# Shaping a minibinder against FliW

A lone tryptophan sits in a strand of the flagellar assembly factor FliW from Myxococcota, the target of this 67-residue minibinder. Nothing here is tested at the bench: every structure and every effect on binding is a model's prediction.

Target sequence: MTMPLGIPGFVQAQEFFLLDHRPGSMFRWLQCVNLPELAFVVVDPLTAIPDYPVDLVRRSVNFLDLDPDEDMIVLAICTVPPAPEPPTLNLLAPIGIGLTSRRGAQVVLHETGFGPREEFLPPRP

Starting binder: SFSPEEKEEFIEQFIKMLKKMAKKFLADPELFTKITTNFLKIIGVTDDPEQIRQFIEAFRKIIENAQ

Here is the predicted structure of the unmutated complex.
Amino acid sequence: MTMPLGIPGFVQAQEFFLLDHRPGSMFRWLQCVNLPELAFVVVDPLTAIPDYPVDLVRRSVNFLDLDPDEDMIVLAICTVPPAPEPPTLNLLAPIGIGLTSRRGAQVVLHETGFGPREEFLPPRP
Amino acid sequence: SFSPEEKEEFIEQFIKMLKKMAKKFLADPELFTKITTNFLKIIGVTDDPEQIRQFIEAFRKIIENAQ
């Protein structure tokens, strides 16, 4: 999949591989193909915040010219620090990806009150 | 930190990616080493350089045998 604008701080990070996950697993791996040192653990933010504003993310990526009927996924970058610190999600700057076009972007959700390091407690299997 | 079960799932998915892109990684060992080293450190499998080399060699053999 392609991020035409890269991600903030890495304009050249434009080609990514998103690993599939097993049903019930919340963590996925997002690998930059052309900058191999750049990779992220990502999570569907609805897993942590059921009311996360995914419609706002859809509007924020309108510049991608996604088809009106195209499904989109939303991902938040997850940081997993050494124990005992909890994992955090970047809920301020989610990634929206059109599933048909495979175009995505990281966008900042201004004025939502979400921060870049929001703690969460992942469900245990 | 990830549980042992989560680490096993990440490793399984990472090997699937390596197999899908095997020609690229076999043709560019430096890229393969960088991606695999970064993966092992981020998910917390090991920080030991000797163990990292052993994982890299094992993964390389897996994708070679899948060709």

Substitutions are always in the binder and are made on the best design so far, initially the starting sequence.

## Glu6 to Ser, Phe39 to Trp

The starting binder has no reliable placement, so its contacts are unknown. What comes of shrinking Glu6 in helix 1 and enlarging Phe39 in helix 2?

The design ranks worse and is dropped. It too lacks a dependable pose, leaving the cause open.

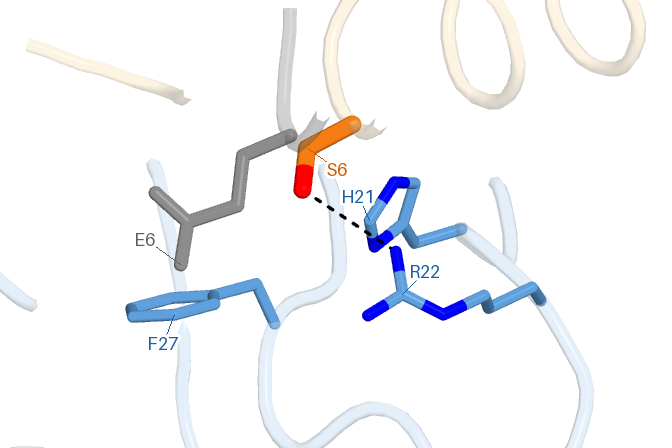
Glu6 to Ser, with the old side chain gray, the new one orange, and target His21, Arg22 and Phe27 blue. The close-ups each come from a single predicted structure, whose polar contacts are dashed; the text goes by what most predictions agree on, which may be fewer bonds.

## Glu12 to Asp, Phe14 to Tyr

How does helix 1 respond to a shorter acid and an added hydroxyl?

Predicted binding is about the same, and the starting sequence stays. Neither conservative substitution settles the binder on the target.

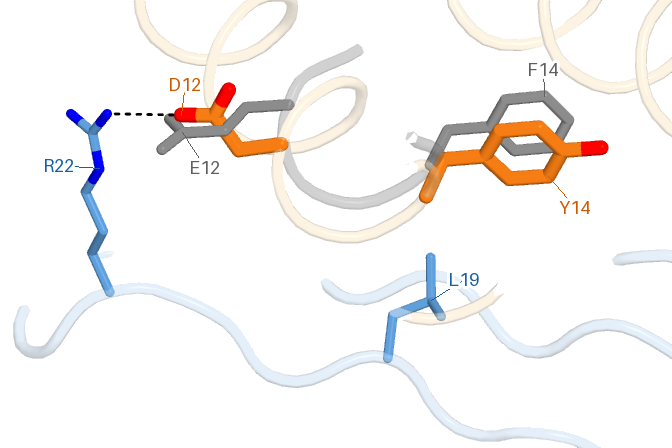
Glu12 to Asp and Phe14 to Tyr, with target Leu19 and Arg22.

## Phe2 to Val, Phe10 to Tyr, Glu12 to Met, Phe14 to Lys

What if three phenylalanines and an acid, across the N-terminal loop and helix 1, are replaced together?

Computed binding goes down, and the substitutions are discarded. With the placement still uncertain, no contact explains why.

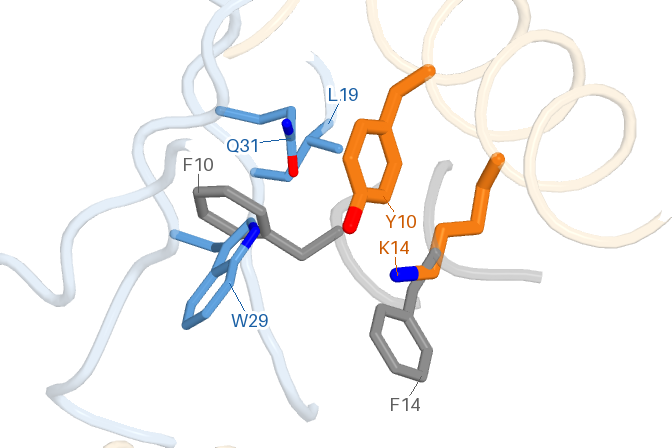
Phe10 to Tyr and Phe14 to Lys, with target Leu19, Trp29 and Gln31, the old binder overlaid on the new pose.

## Glu9 to Asp, Phe10 to Leu

These helix 1 neighbors have no known partners. What does making both smaller do?

The design ranks far better and becomes the best so far. A credible pose appears: Asp9 forms a salt bridge with target Arg22 and a hydrogen bond with target Ser25, while Leu10 rests against target Phe27. A polar anchor beside a hydrophobic contact plausibly fixes the helix, though neither substitution is tested alone.

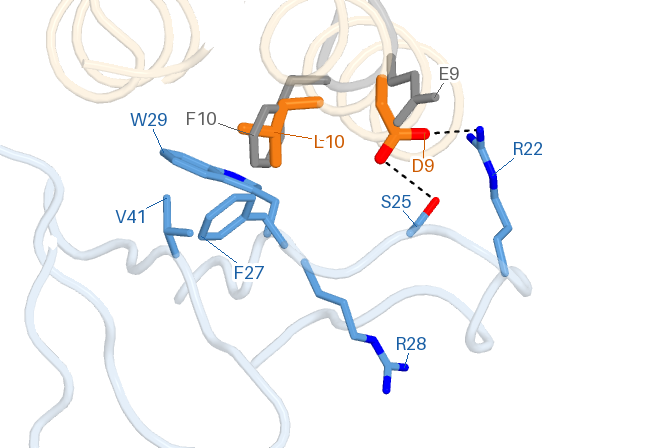
Glu9 to Asp and Phe10 to Leu, with target Arg22, Ser25 and Phe27.

## Glu6 to Phe, Leu10 to Ala, Glu12 to Trp, Lys24 to Gln

Binder Glu6 and Leu10 touch target Phe27, Glu6 and Glu12 pair with target Arg124 and Arg22 respectively, and Lys24 meets target Val33. What follows from replacing all four?

Predicted binding is far weaker, so none is kept. The pose becomes unreliable, perhaps because two salt bridges and much of the leucine's surface go at once.

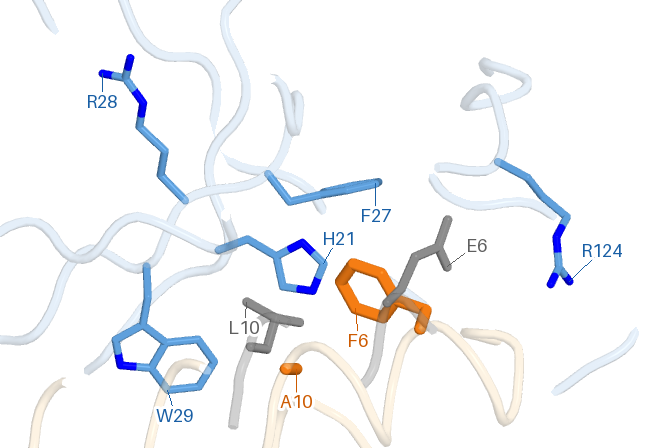
Glu6 to Phe and Leu10 to Ala, with target Phe27, Trp29 and Arg124.

## Glu6 to Asp, Met17 to Gln, Leu31 to Asn, Ile42 to Thr

Glu6 contacts target Phe27 and Arg124, and Met17 target Phe17 and Gln31. In helix 2, Leu31 touches target Pro36, and Ile42 target Trp29. How does a more polar set fare?

This design is expected to be a stronger binder, and all four carry forward. Asp6 keeps Phe27 but loses the salt bridge, Gln17 lies against target Phe17 and Leu19, and Asn31 and Thr42 retain their partners. Binder Asp9 trades its bond to target Ser25 for one to the Arg22 backbone. Helix 1 may sit better, but the credit cannot be divided.

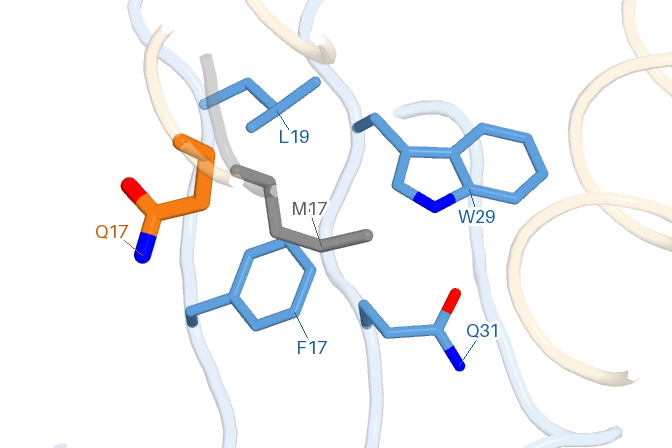
Met17 to Gln, with target Phe17, Leu19 and Gln31.

## Ser1 to Tyr, Asp6 to Thr

Ser1 makes a backbone hydrogen bond with target Pro81, and Asp6 leans on target Phe27. What happens with tyrosine and threonine there?

Computed binding goes down sharply, and the pair is rejected. Tyr1 touches target Pro87 in place of the backbone bond, and Thr6 only grazes Phe27. Both changes probably loosen the binder's N-terminal end.

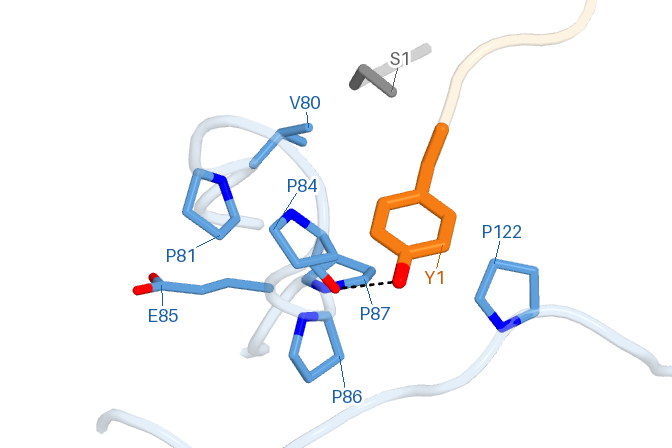
Ser1 to Tyr, with target Val80, Pro81 and Pro87.

## Gln13 to Tyr, Thr42 to Leu

Gln13 lies along target Leu19, Asp20 and His21, while Thr42 meets target Trp29. What is the effect of more bulk?

The design ranks far worse and is set aside. No trustworthy pose remains. A rigid ring may crowd the target loop, although Leu42 could also be responsible.

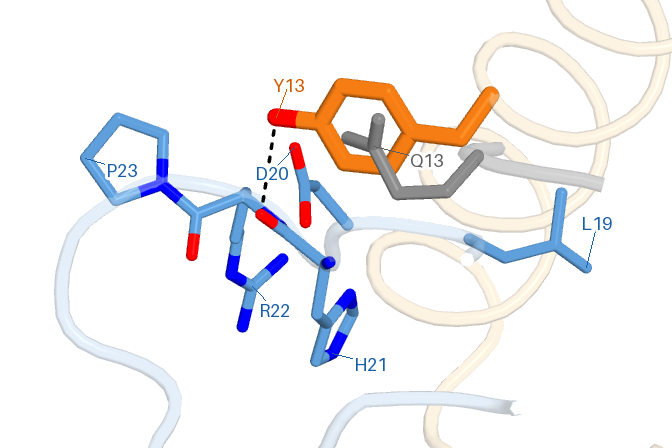
Gln13 to Tyr, with target Leu19, Asp20 and His21.

## Glu8 to Gln, Ile35 to Lys

Glu8 pairs with target Arg22, and Ile35 in helix 2 sits against target Gln31 and Pro36. What if one loses a charge and the other gains one?

Predicted binding is much weaker, and neither stays. The placement becomes uncertain, plausibly because a salt bridge is removed while a charge enters a hydrophobic contact.

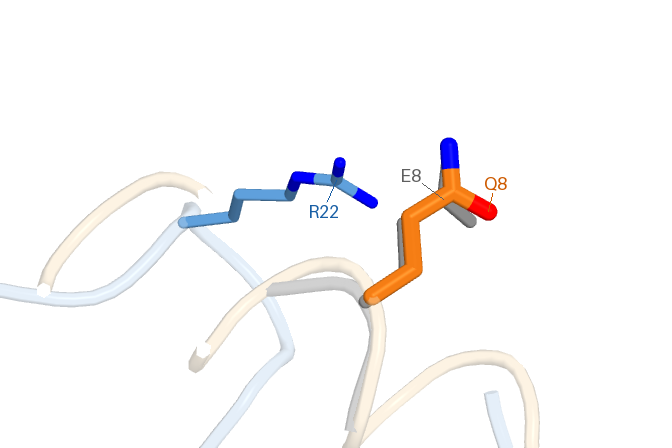
Glu8 to Gln, with target Arg22, the variant overlaid on the earlier pose.

## Phe2 to Met, Glu8 to Gly

Phe2 nestles among target Phe27, Val41 and Val80, and Glu8 still pairs with target Arg22. How do more flexible replacements perform?

The result is expected to be a far weaker binder and is dropped. Met2 reaches the same three residues, but Gly8 has no lasting contact, and binder Asp9 loses its bond to the Arg22 backbone. Glycine may also destabilize the helix, and methionine may fit less snugly than a ring.

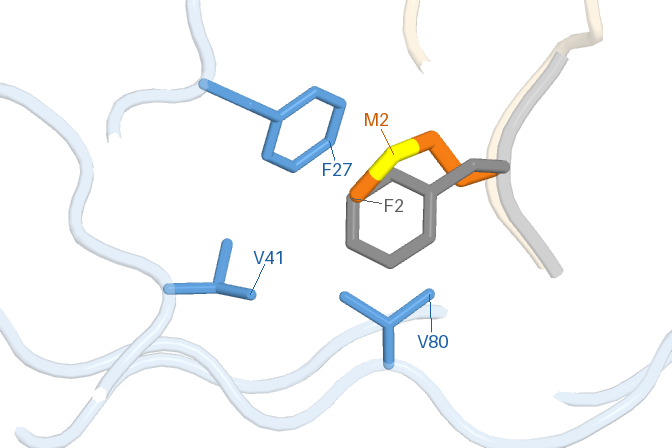
Phe2 to Met, with target Phe27, Val41 and Val80.

## Leu10 to Phe, Met21 to Glu

Leu10 now touches target Arg28, and binder Met21 touches target Phe17. What comes of restoring the original ring and introducing an acid?

Computed binding goes up, making this the best design so far. Phe10 spans target Phe27, Arg28, Trp29 and Val41, while Glu21 makes no persistent contact. Binder Phe25 takes up target Phe17, and Asp9 regains target Ser25. Fuller aromatic packing is a likely reason. Since Phe10 fits here, the earlier leap may owe more to Asp9 than to leucine.

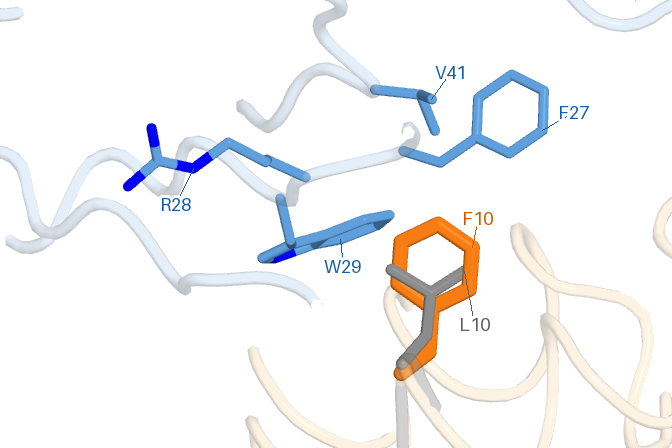
Leu10 to Phe, with target Phe27, Arg28, Trp29 and Val41.

## Asp6 to Glu, Phe25 to Ser

Asp6 rests on target Phe27, and binder Phe25 on target Phe17. What does lengthening one and shrinking the other do?

The design ranks far worse and is not kept. Glu6 still touches Phe27, but the new serine meets target Val33 instead of Phe17, and binder Phe10 loses target Val41. A new salt bridge from binder Lys34 to target Glu37 apparently cannot offset the lost packing.

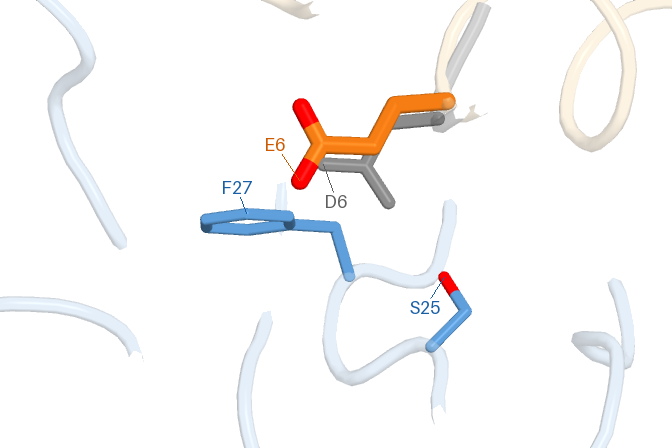
Asp6 to Glu, with target Ser25 and Phe27.

## Gln17 to Arg, Asn38 to Thr

Gln17 lies against target Phe17 and Leu19, while Asn38 in helix 2 only brushes target Trp29, Pro36, Glu37 and Ala39. How do arginine and threonine compare?

Predicted binding is essentially unchanged, so the best design so far stands. Arg17 keeps both partners and hydrogen-bonds to the target Leu18 backbone, and Thr38 touches Glu37. Arginine's long stem seems able to stand in for glutamine's, but the added contacts bring no net gain.

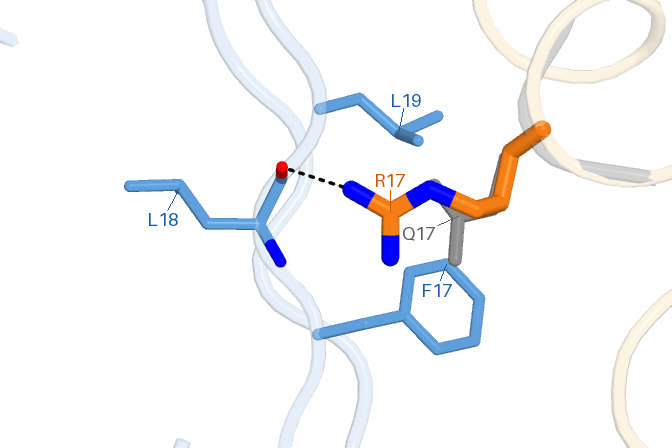
Gln17 to Arg, with target Phe17, Leu18 and Leu19.

## Phe2 to Ser, Phe39 to Gly

Phe2 contacts target Phe27, Val41 and Val80, and Phe39 contacts target Trp29. What happens without these rings?

Computed binding goes down steeply, and both phenylalanines stay. The variant has no dependable pose, consistent with the loss of two hydrophobic anchors, although glycine could also weaken helix 2.

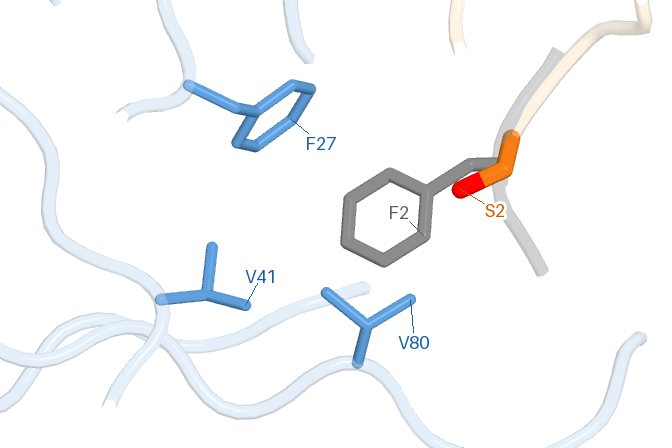
Phe2 to Ser, with target Phe27, Val41 and Val80, the variant overlaid on the earlier pose.

## Glu12 to Ala, Gln17 to Leu

Glu12 forms a salt bridge with target Arg22, and Gln17 touches target Phe17 and Leu19. What if both become nonpolar?

The design is expected to be a much weaker binder and is discarded. Leu17 keeps the same partners, but Ala12 holds no stable contact. The missing salt bridge is the likelier cause, despite new hydrogen bonds from binder Gln13 to the target backbone.

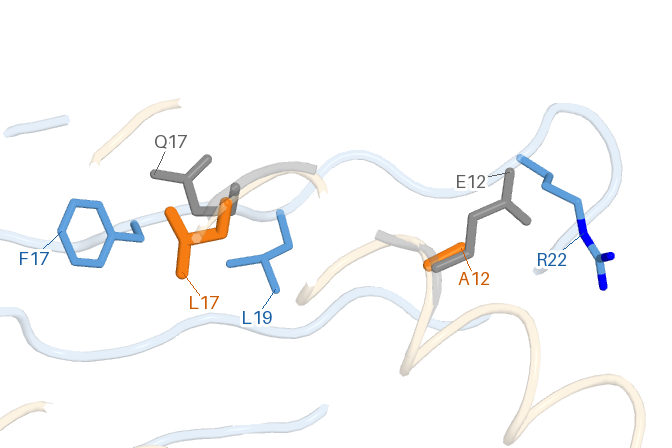
Glu12 to Ala and Gln17 to Leu, with target Phe17, Leu19 and Arg22.

## Gln13 to Arg, Thr42 to Val

Gln13 follows the target loop from Leu19 to His21, and Thr42 touches target Trp29. How do a positive charge and a similarly sized nonpolar group fare?

The design ranks far worse, and neither is retained. Val42 keeps Trp29. Arg13 hydrogen-bonds to target Ser25 and the backbone of Asp20 and Phe27, but approaches target Arg28. Repulsion or crowding may explain why binder Asp9 loses target His21 and the Arg22 backbone, and Phe10 loses target Val41.

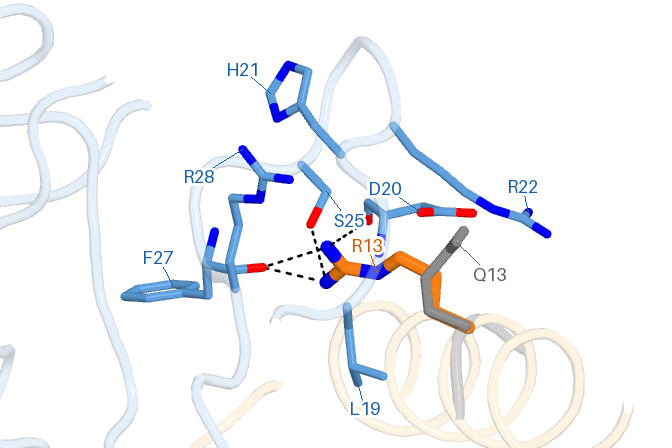
Gln13 to Arg, with target Asp20, Ser25, Phe27 and Arg28.

## Asp6 to Tyr, Ile35 to Arg

Asp6 touches target Phe27, and Ile35 touches target Gln31 and Pro36. What do two larger side chains bring?

Predicted binding is far weaker, and the pair is dropped. The binder shifts: Tyr6 keeps Phe27 and reaches the target's tail, Pro122 to Pro125, while Arg35 only skims the surface. Binder Phe2 loses target Val41, and Asp9 loses hydrogen bonds to target Arg22 and Ser25. The peripheral gains seem to cost more valuable central contacts.

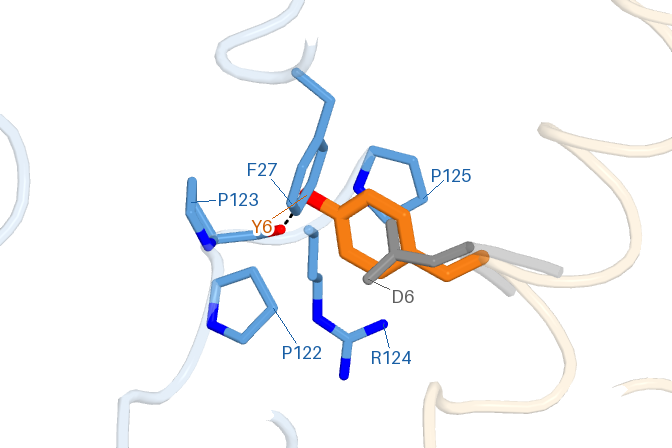
Asp6 to Tyr, with target Phe27 and Pro122 to Pro125, the old binder overlaid on the new pose.

## Ser1 to Thr, Gln17 to Asn, Lys34 to Leu, Asn38 to Ser

Ser1 bonds to the target Pro81 backbone, Gln17 meets target Phe17 and Leu19, Lys34 touches target Pro36, and Asn38 makes only glancing contacts. What is their combined replacement worth?

Computed binding goes down greatly, and all four are rejected. No reliable pose survives to show which matters.

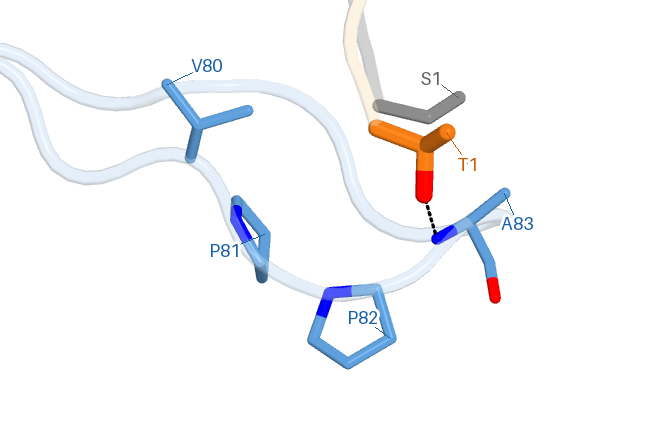
Ser1 to Thr, with target Val80, Pro81 and Ala83.

## What FliW wants from a binder

The best design overall comes from Leu10 to Phe with Met21 to Glu. It also carries Asp6, Asp9, Gln17, Asn31 and Thr42, ranks far better than the start, and has a confidently predicted interface.

Final binder: SFSPEDKEDFIEQFIKQLKKEAKKFLADPENFTKITTNFLKTIGVTDDPEQIRQFIEAFRKIIENAQ

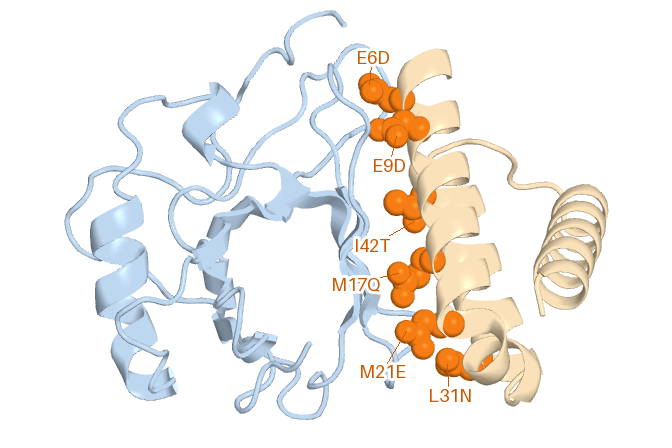
The final complex, with the target pale blue, the binder pale orange, and side chains that differ from the start as orange spheres.

The predictions favor aromatic rings on the target's hydrophobic strands: binder Phe2 and Phe10 around target Phe27 and Val41, Phe25 on target Phe17, and Phe39 on target Trp29, assisted by Thr42 and Ile43. They also favor acids facing target Arg22, especially binder Asp9 and Glu12, and a nonpolar Ile35 against target Pro36. Binder position 6 does best with a short aspartate, 13 with glutamine, and 17 with glutamine or arginine, while Ser1 supplies a backbone bond to target Pro81.

Because substitutions come in groups, each preference is an inference. The predictions argue against removing the rings or the acids near target Arg22, adding bulk at binder positions 1, 6 or 13, and placing positive charge at 13 or 35.